# Minibinder design against a Rhodobacterales gene transfer agent family protein

A binder at this site has to cover nonpolar side chains while accommodating the charged ones that lie among them. The target, a gene transfer agent family protein from Rhodobacterales, presents leucine, methionine, alanine and phenylalanine on a largely helical surface, interspersed with acidic residues and arginines. Burying the first group can favor association, whereas burying a charge without a partner is usually costly.

Target sequence: MMANRFKGEVAIDCEGSRYTLRMDMLALAAFEDATGENALAWAEAAEGGQAAVGDMIEMIRCTLARHHPEADYRLAGDILSEDPGVLLRLFRAASPELAQDDPEDGPEDGPGKPLPAPAAG

Starting binder: PPFDKKSKKFLFEKVKERFPDAKSELALSVFFNAGVELVEDYVEGEEPSEETKAIFELVQNSKSDPLKEIAEMLEDYLAQ

The two are predicted to dock like this:
């Protein structure tokens, strides 16, 4: 019914369809191949609120690849607009052992942060 | 299963030592877990799927040290 969180999957409804996203090795490697960027450095920047929106959209497109290989940049942009926190959800779902501390006590941040950083600062 | 909870905890500490410049433990854990999943998929069953083989090749050709390095650390652990 919902995406399989055991596999780090996140489900989102967008424009009447349901999409399953997964930040897995396919997504990370595809992001690096598509952008030429270091995906770890990008993820760190994204957590610090420094990720360019275009890269956020590209990562979302990459996380769609496992279940929705036809997904394009436009759909990924629509998904980001539908759920601005989707990348944070993907980061958390992809790291279940560290997410065992259910309290993400840092600022879960009110509206306006597209990817809240875990940096309490 | 190739990796249990204790081995993952041990290996993630080794990954943190390998990447001391990493600024985010959460980000590094995402990469670690992706590596665990890939290596488990690769050794699971009799043969890895064609998709798993293709992903492994992407990682081996990656310009990013974290993806390739983590996969190698995990493979080395299993080879012991």

All structures and effects on binding here are computed by a structure prediction model, and none is measured. Each trial mutates the binder and is compared with the reference, the best design up to that point.

## Trial 1: E37Y

E37Y leaves predicted binding about the same. Position 37, in binder helix 2, gives up a salt bridge to target R22, and the tyrosine rests against target K7 instead. Either the new contact compensates or the salt bridge contributes little. The starting design remains the reference.

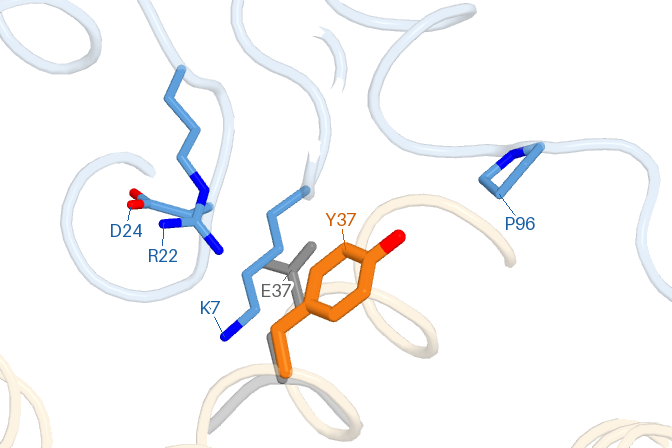
E37Y near target K7 and R22, with the old side chain gray, the new one orange and target residues blue. These views use one predicted model apiece and draw its polar contacts as dashes; a bond that most other predictions lack is treated as absent in the text.

## Trial 2: A34V

A34V makes no appreciable difference to the score. Valine at this helix 2 position meets target D24 and M25, just as alanine does. There seems to be room for a small branched side chain, but it reaches no new partner, and A34 stays.

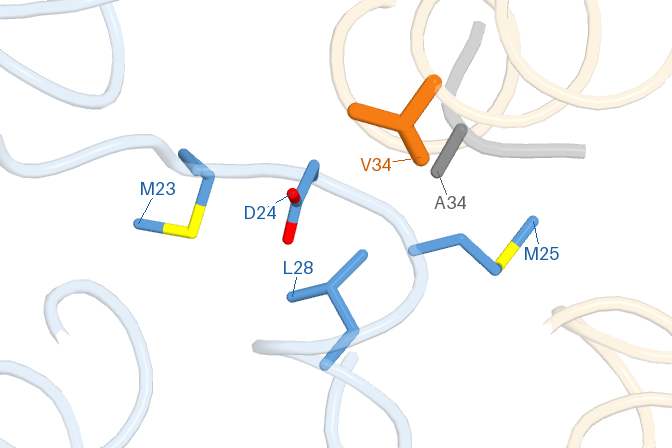
A34V beside target M23, D24, M25 and L28.

## Trial 3: S24T+L38K

S24T+L38K is expected to be a much weaker binder. In the reference, loop residue S24 lies against target E44 and hydrogen bonds to E47, while L38 in helix 2 covers target M25. The model cannot place the variant reliably, so its contacts are unknown. Branching at position 24 or a charge beside the methionine could each be responsible. Both mutations are dropped.

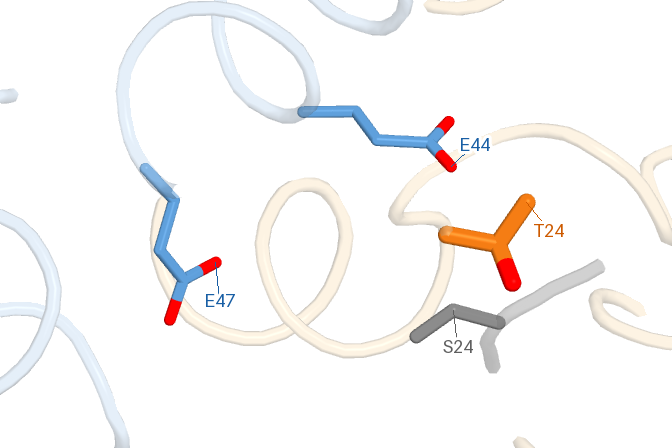
S24T with target E44 and E47.

## Trial 4: L38A+E51A+L67K

L38A+E51A+L67K is less likely to bind, by the model, and is discarded. It alters binder L38, which covers target M25; E51 in helix 3, which pairs with target R66; and L67 in helix 4, which sits among target M25, L28, A29 and E32. No dependable pose emerges. Losing nonpolar cover around M25 is a plausible cause, but so is losing the salt bridge.

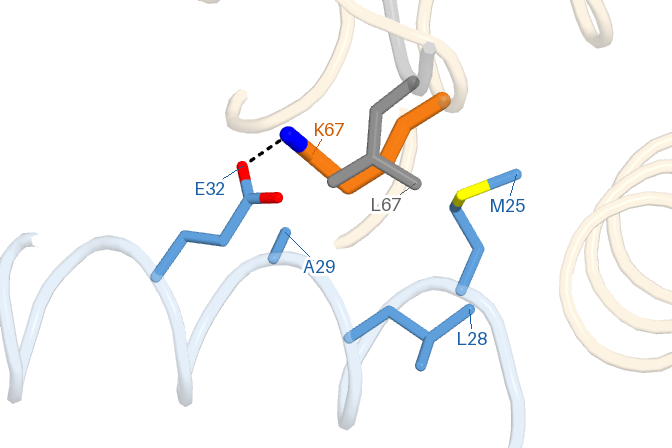
L67K with target M25, L28, A29 and E32.

## Trial 5: A34M

With A34M, predicted binding is weaker. The methionine still meets target D24 and M25 and extends to M23 and L28, but the binder shifts and its E37 separates from target R22. Since valine is tolerated here, the longer chain probably exceeds the available room, gaining neighbors at the expense of overall fit. Alanine is retained.

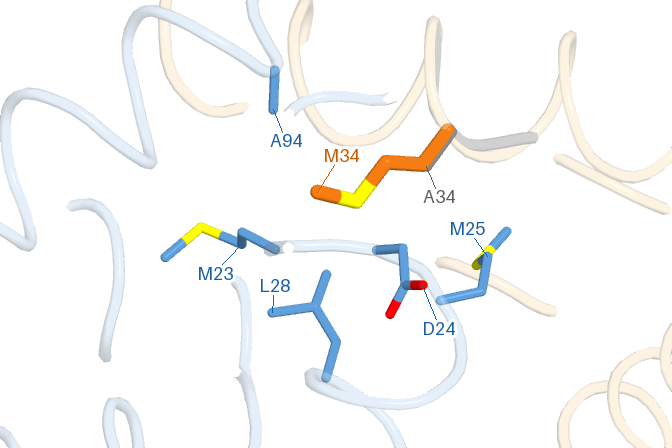
A34M near target M23, D24, M25 and L28, with the old binder superimposed on the new pose.

## Trial 6: L58Q

L58Q scores about level with the reference. In helix 3, glutamine preserves leucine's contact with target A29 and adds a hydrogen bond to that residue's backbone. The bond may only repay the cost of taking an amide out of water. The mutation is not adopted.

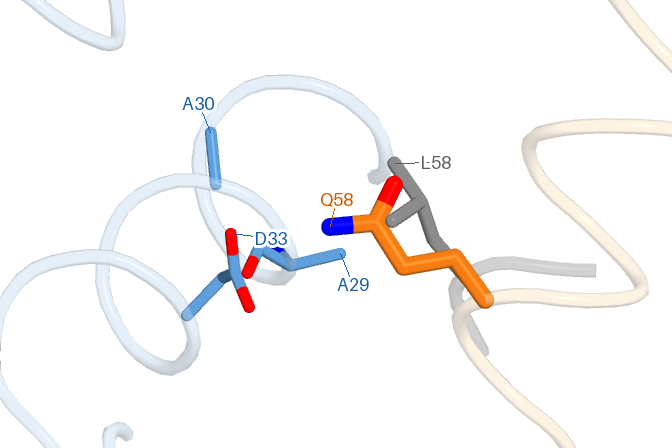
L58Q beside target A29, A30 and D33.

## Trial 7: E25D+L28I+V30L

E25D+L28I+V30L is inferior by the score and is set aside. All three mutations are in helix 2. Binder position 25 has no persistent target partner in either form, and position 28 touches target L40 in both. At position 30, leucine keeps target M23 and F91 but trades A94 for L28. That altered fit may be the cost, though aspartate and isoleucine also favor helices less than the residues they replace.

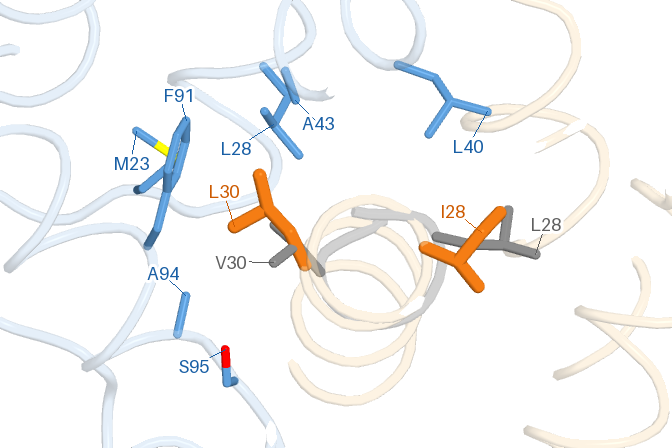
Binder V30L and L28I among target M23, L28, L40, F91 and A94.

## Trial 8: A22I

A22I is expected to be a much stronger binder. The alanine in this loop only grazes target E44, whereas isoleucine lies against target L40 and A41. Nearby, binder F19 gains contact with target L40, binder L26 with F91, and binder A27 with E44. The larger nonpolar side chain appears to fill unused space and help seat the surrounding segment. This variant becomes the reference.

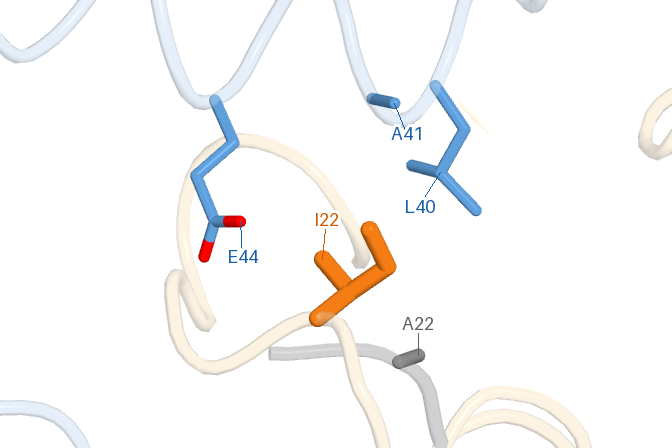
A22I with target L40, A41 and E44.

## Trial 9: A27I

A27I is computed to be favorable and is carried forward. Near the start of helix 2, isoleucine retains alanine's contacts with target A43 and E44 and also reaches E47 and F91. The likely benefit is nonpolar burial against the phenylalanine ring and the carbon stems of the glutamates.

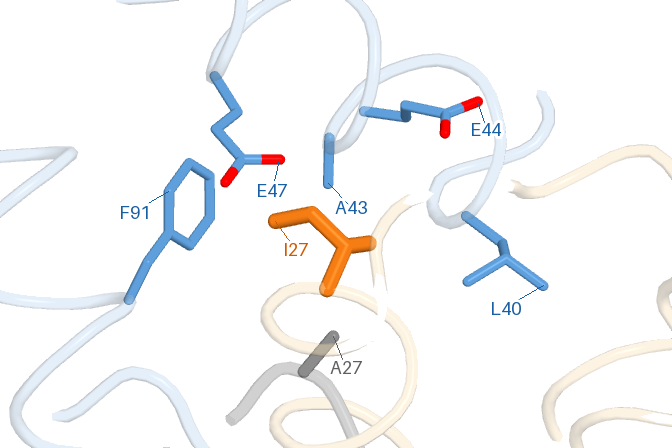
A27I among target A43, E44, E47 and F91.

## Trial 10: I27W+P66W

Predicted binding is far weaker for I27W+P66W, despite new hydrogen bonds. Binder W27 keeps isoleucine's neighbors and bonds to target E47 and the A43 backbone. W66, in helix 4, stays against target L40 and bonds to E32 and N38. Binder K5 also pairs with target D102.

However, binder F19 loses target L40, I22 loses E44, and binder L26 loses F91. One or both bulky rings may prop the surfaces apart, and neither is kept.

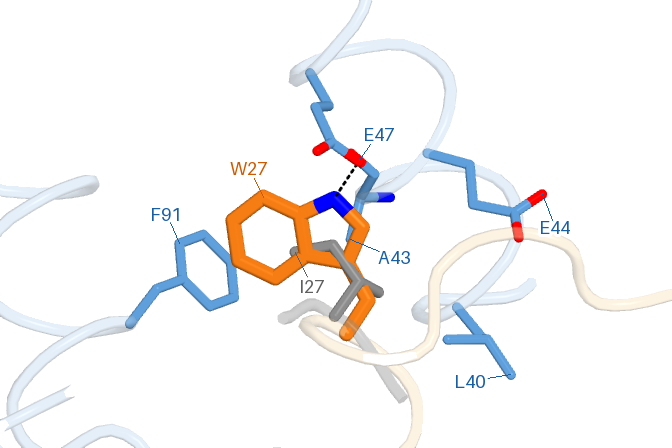
I27W among target A43, E44, E47 and F91.

## Trial 11: S24H

S24H is computed to be strongly unfavorable. In the reference, this loop serine nestles against target E44, makes a backbone hydrogen bond with it and also bonds to E47. Histidine still touches and bonds to E44, but the E47 bond disappears, as does binder L26's contact with target R92. A small hydroxyl seems to suit this acidic spot much better than a ring, so S24 stays.

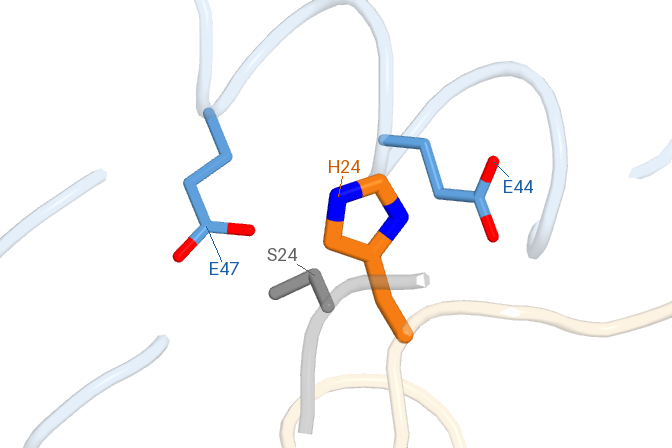
S24H beside target E44 and E47.

## Trial 12: A34S+E51Q+K63Y

A34S+E51Q+K63Y is far less likely to bind, by the model, and is rejected. Its placement is too uncertain for contacts to be read. Serine adds polarity where binder A34 meets target D24 and M25, and glutamine removes the charge that pairs with target R66. Loop residue K63 has no consistent partner in the reference. The first two mutations are the more obvious suspects, but neither is isolated.

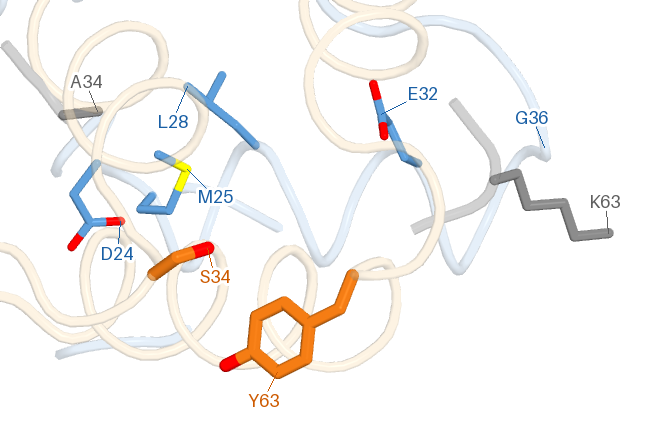
A34S and K63Y near target D24, M25, E32 and G36, with the variant superimposed on the reference pose.

## Trial 13: S29R+L58M

S29R+L58M is superior by the score and becomes the reference. In helix 2, arginine replaces serine's hydrogen bond to target S95 with close contact against the same residue. In helix 3, methionine extends beyond target A29 to L26 and A30. A flexible nonpolar chain may cover that patch more fully, and a positive charge may suit the acidic target loop following S95. Their separate contributions are unknown.

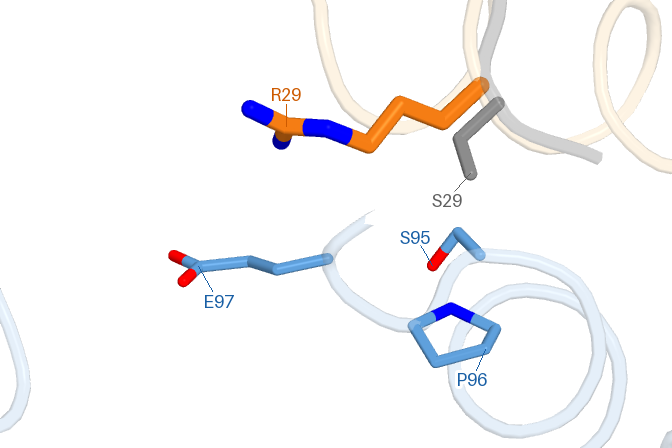
S29R beside target S95, P96 and E97.

## Trial 14: F19L+N33T+E51Q

F19L+N33T+E51Q makes predicted binding much weaker and is not retained. Loop position 19 still touches target L40. Threonine at position 33, in helix 2, meets target P96 but lacks asparagine's hydrogen bond to the A94 backbone. Binder Q51 only skims target L26 and R66, with no salt bridge. Binder L28 also loses target L40, and M58 loses target L26.

Every variant that neutralizes E51 scores lower, which suggests that its charge matters, although other mutations always accompany the change.

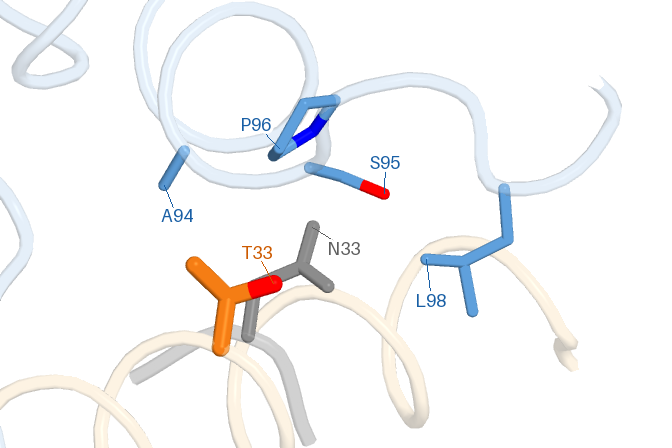
N33T near target A94, S95, P96 and L98.

## Trial 15: F32Q+E44S

F32Q+E44S is far inferior by the score and is dropped. In helix 2, binder F32 touches target L98, while glutamine finds no lasting partner. The binder's own E44, in a loop, has no stable target contact before or after mutation. The pose moves, perhaps because the aromatic ring supports the binder's fold as well as the interface, but the contacts alone do not explain so large a loss.

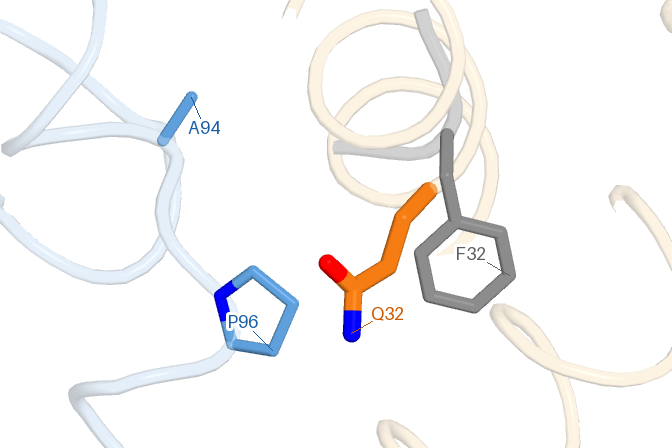
F32Q near target A94 and P96, with the old binder superimposed on the new pose.

## Trial 16: P1S

Predicted binding is essentially unchanged by P1S. Neither proline nor serine at the binder's N terminus holds a regular contact with the target, which fits the neutral result. The reference keeps P1.

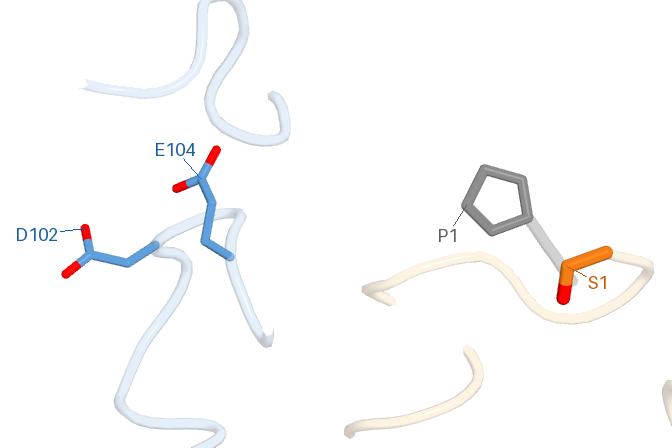
P1S with target D102 and E104.

## Trial 17: D21G+E37N+P66T

D21G+E37N+P66T is expected to be a stronger binder, and all three mutations are carried forward. Loop position 21 only brushes target E44 in either form, though glycine removes a negative charge near that glutamate. Binder N37 is left with marginal contact to target R22, so, as with E37Y, this salt bridge appears dispensable.

In helix 4, T66 keeps proline's contact with target L40 and adds a hydrogen bond to N38, with much less bulk than tryptophan. Binder R29 also reaches target E97. The gain cannot be assigned to any one mutation.

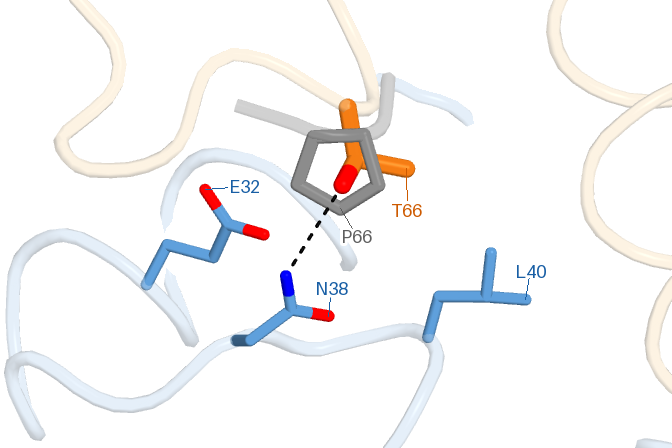
P66T beside target E32, N38 and L40.

## Trial 18: F31I+S62P

F31I+S62P is computed to be unfavorable and is left out. Binder F31, in helix 2, spans target L28, A39, L40 and A43, whereas isoleucine reaches only L40. Proline at loop position 62 removes serine's hydrogen bond to target E32. Binder L26 gains contact with target E47, but this apparently does not offset an underfilled pocket, a missing bond, or both.

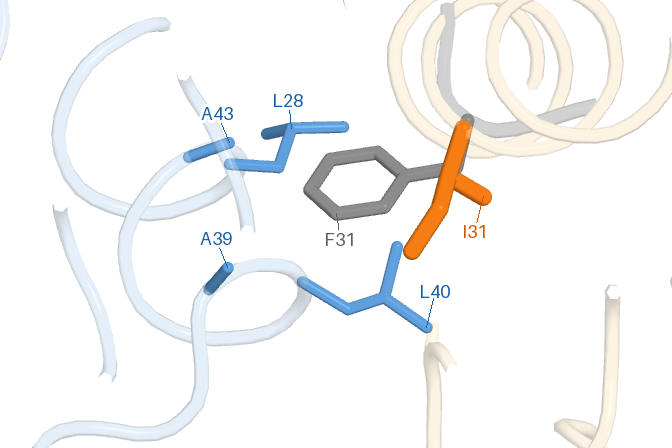
F31I among target L28, A39, L40 and A43.

## Final design

The best design is the variant from trial 17, which carries D21G+A22I+A27I+S29R+E37N+L58M+P66T. Its predicted binding is far stronger than that of the starting binder, and its interface is modelled with confidence.

Final binder: PPFDKKSKKFLFEKVKERFPGIKSELILRVFFNAGVNLVEDYVEGEEPSEETKAIFEMVQNSKSDTLKEIAEMLEDYLAQ

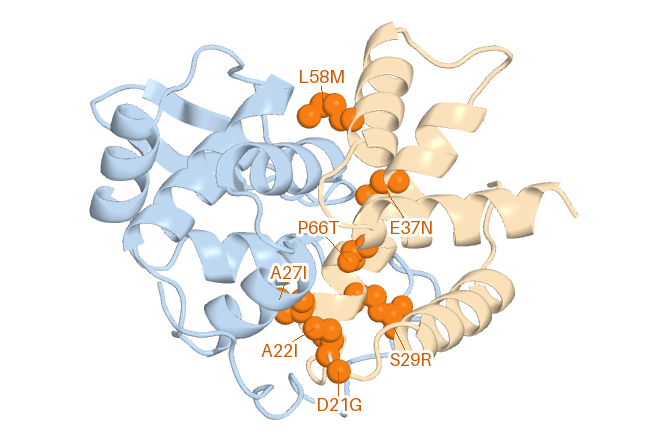
The final complex, with the target pale blue, the binder pale orange and side chains that differ from the start as orange spheres.

## What this target wants from a binder

The predictions favor nonpolar side chains sized to the space available. The clearest evidence is for isoleucine at binder position 22, against target L40, and at position 27, against A43 and F91. Binder V30 and F31 extend this nonpolar face. L38, I55, M58, V59 and L67 cover the target helix bearing M25 and A29, although position 58 also tolerates glutamine. Position 34 is best kept small, as alanine or valine.

Among polar contacts, the best support is for serine at binder position 24, beside target E44 and E47. Combined mutations suggest keeping binder N33 for the target backbone at A94, E51 for R66, and S62 for E32. They also support binder R29, which pairs with target E97 in the final model, and T66, which bonds to N38. Binder positions 1 and 37 appear more permissive.

The model disfavors histidine at binder position 24 and methionine at 34. With less certainty, it also argues against tryptophan at 27 or 66, lysine at 38 or 67, and removing the aromatic rings at 31 and 32. Added contacts appear to help only when the surrounding fit survives.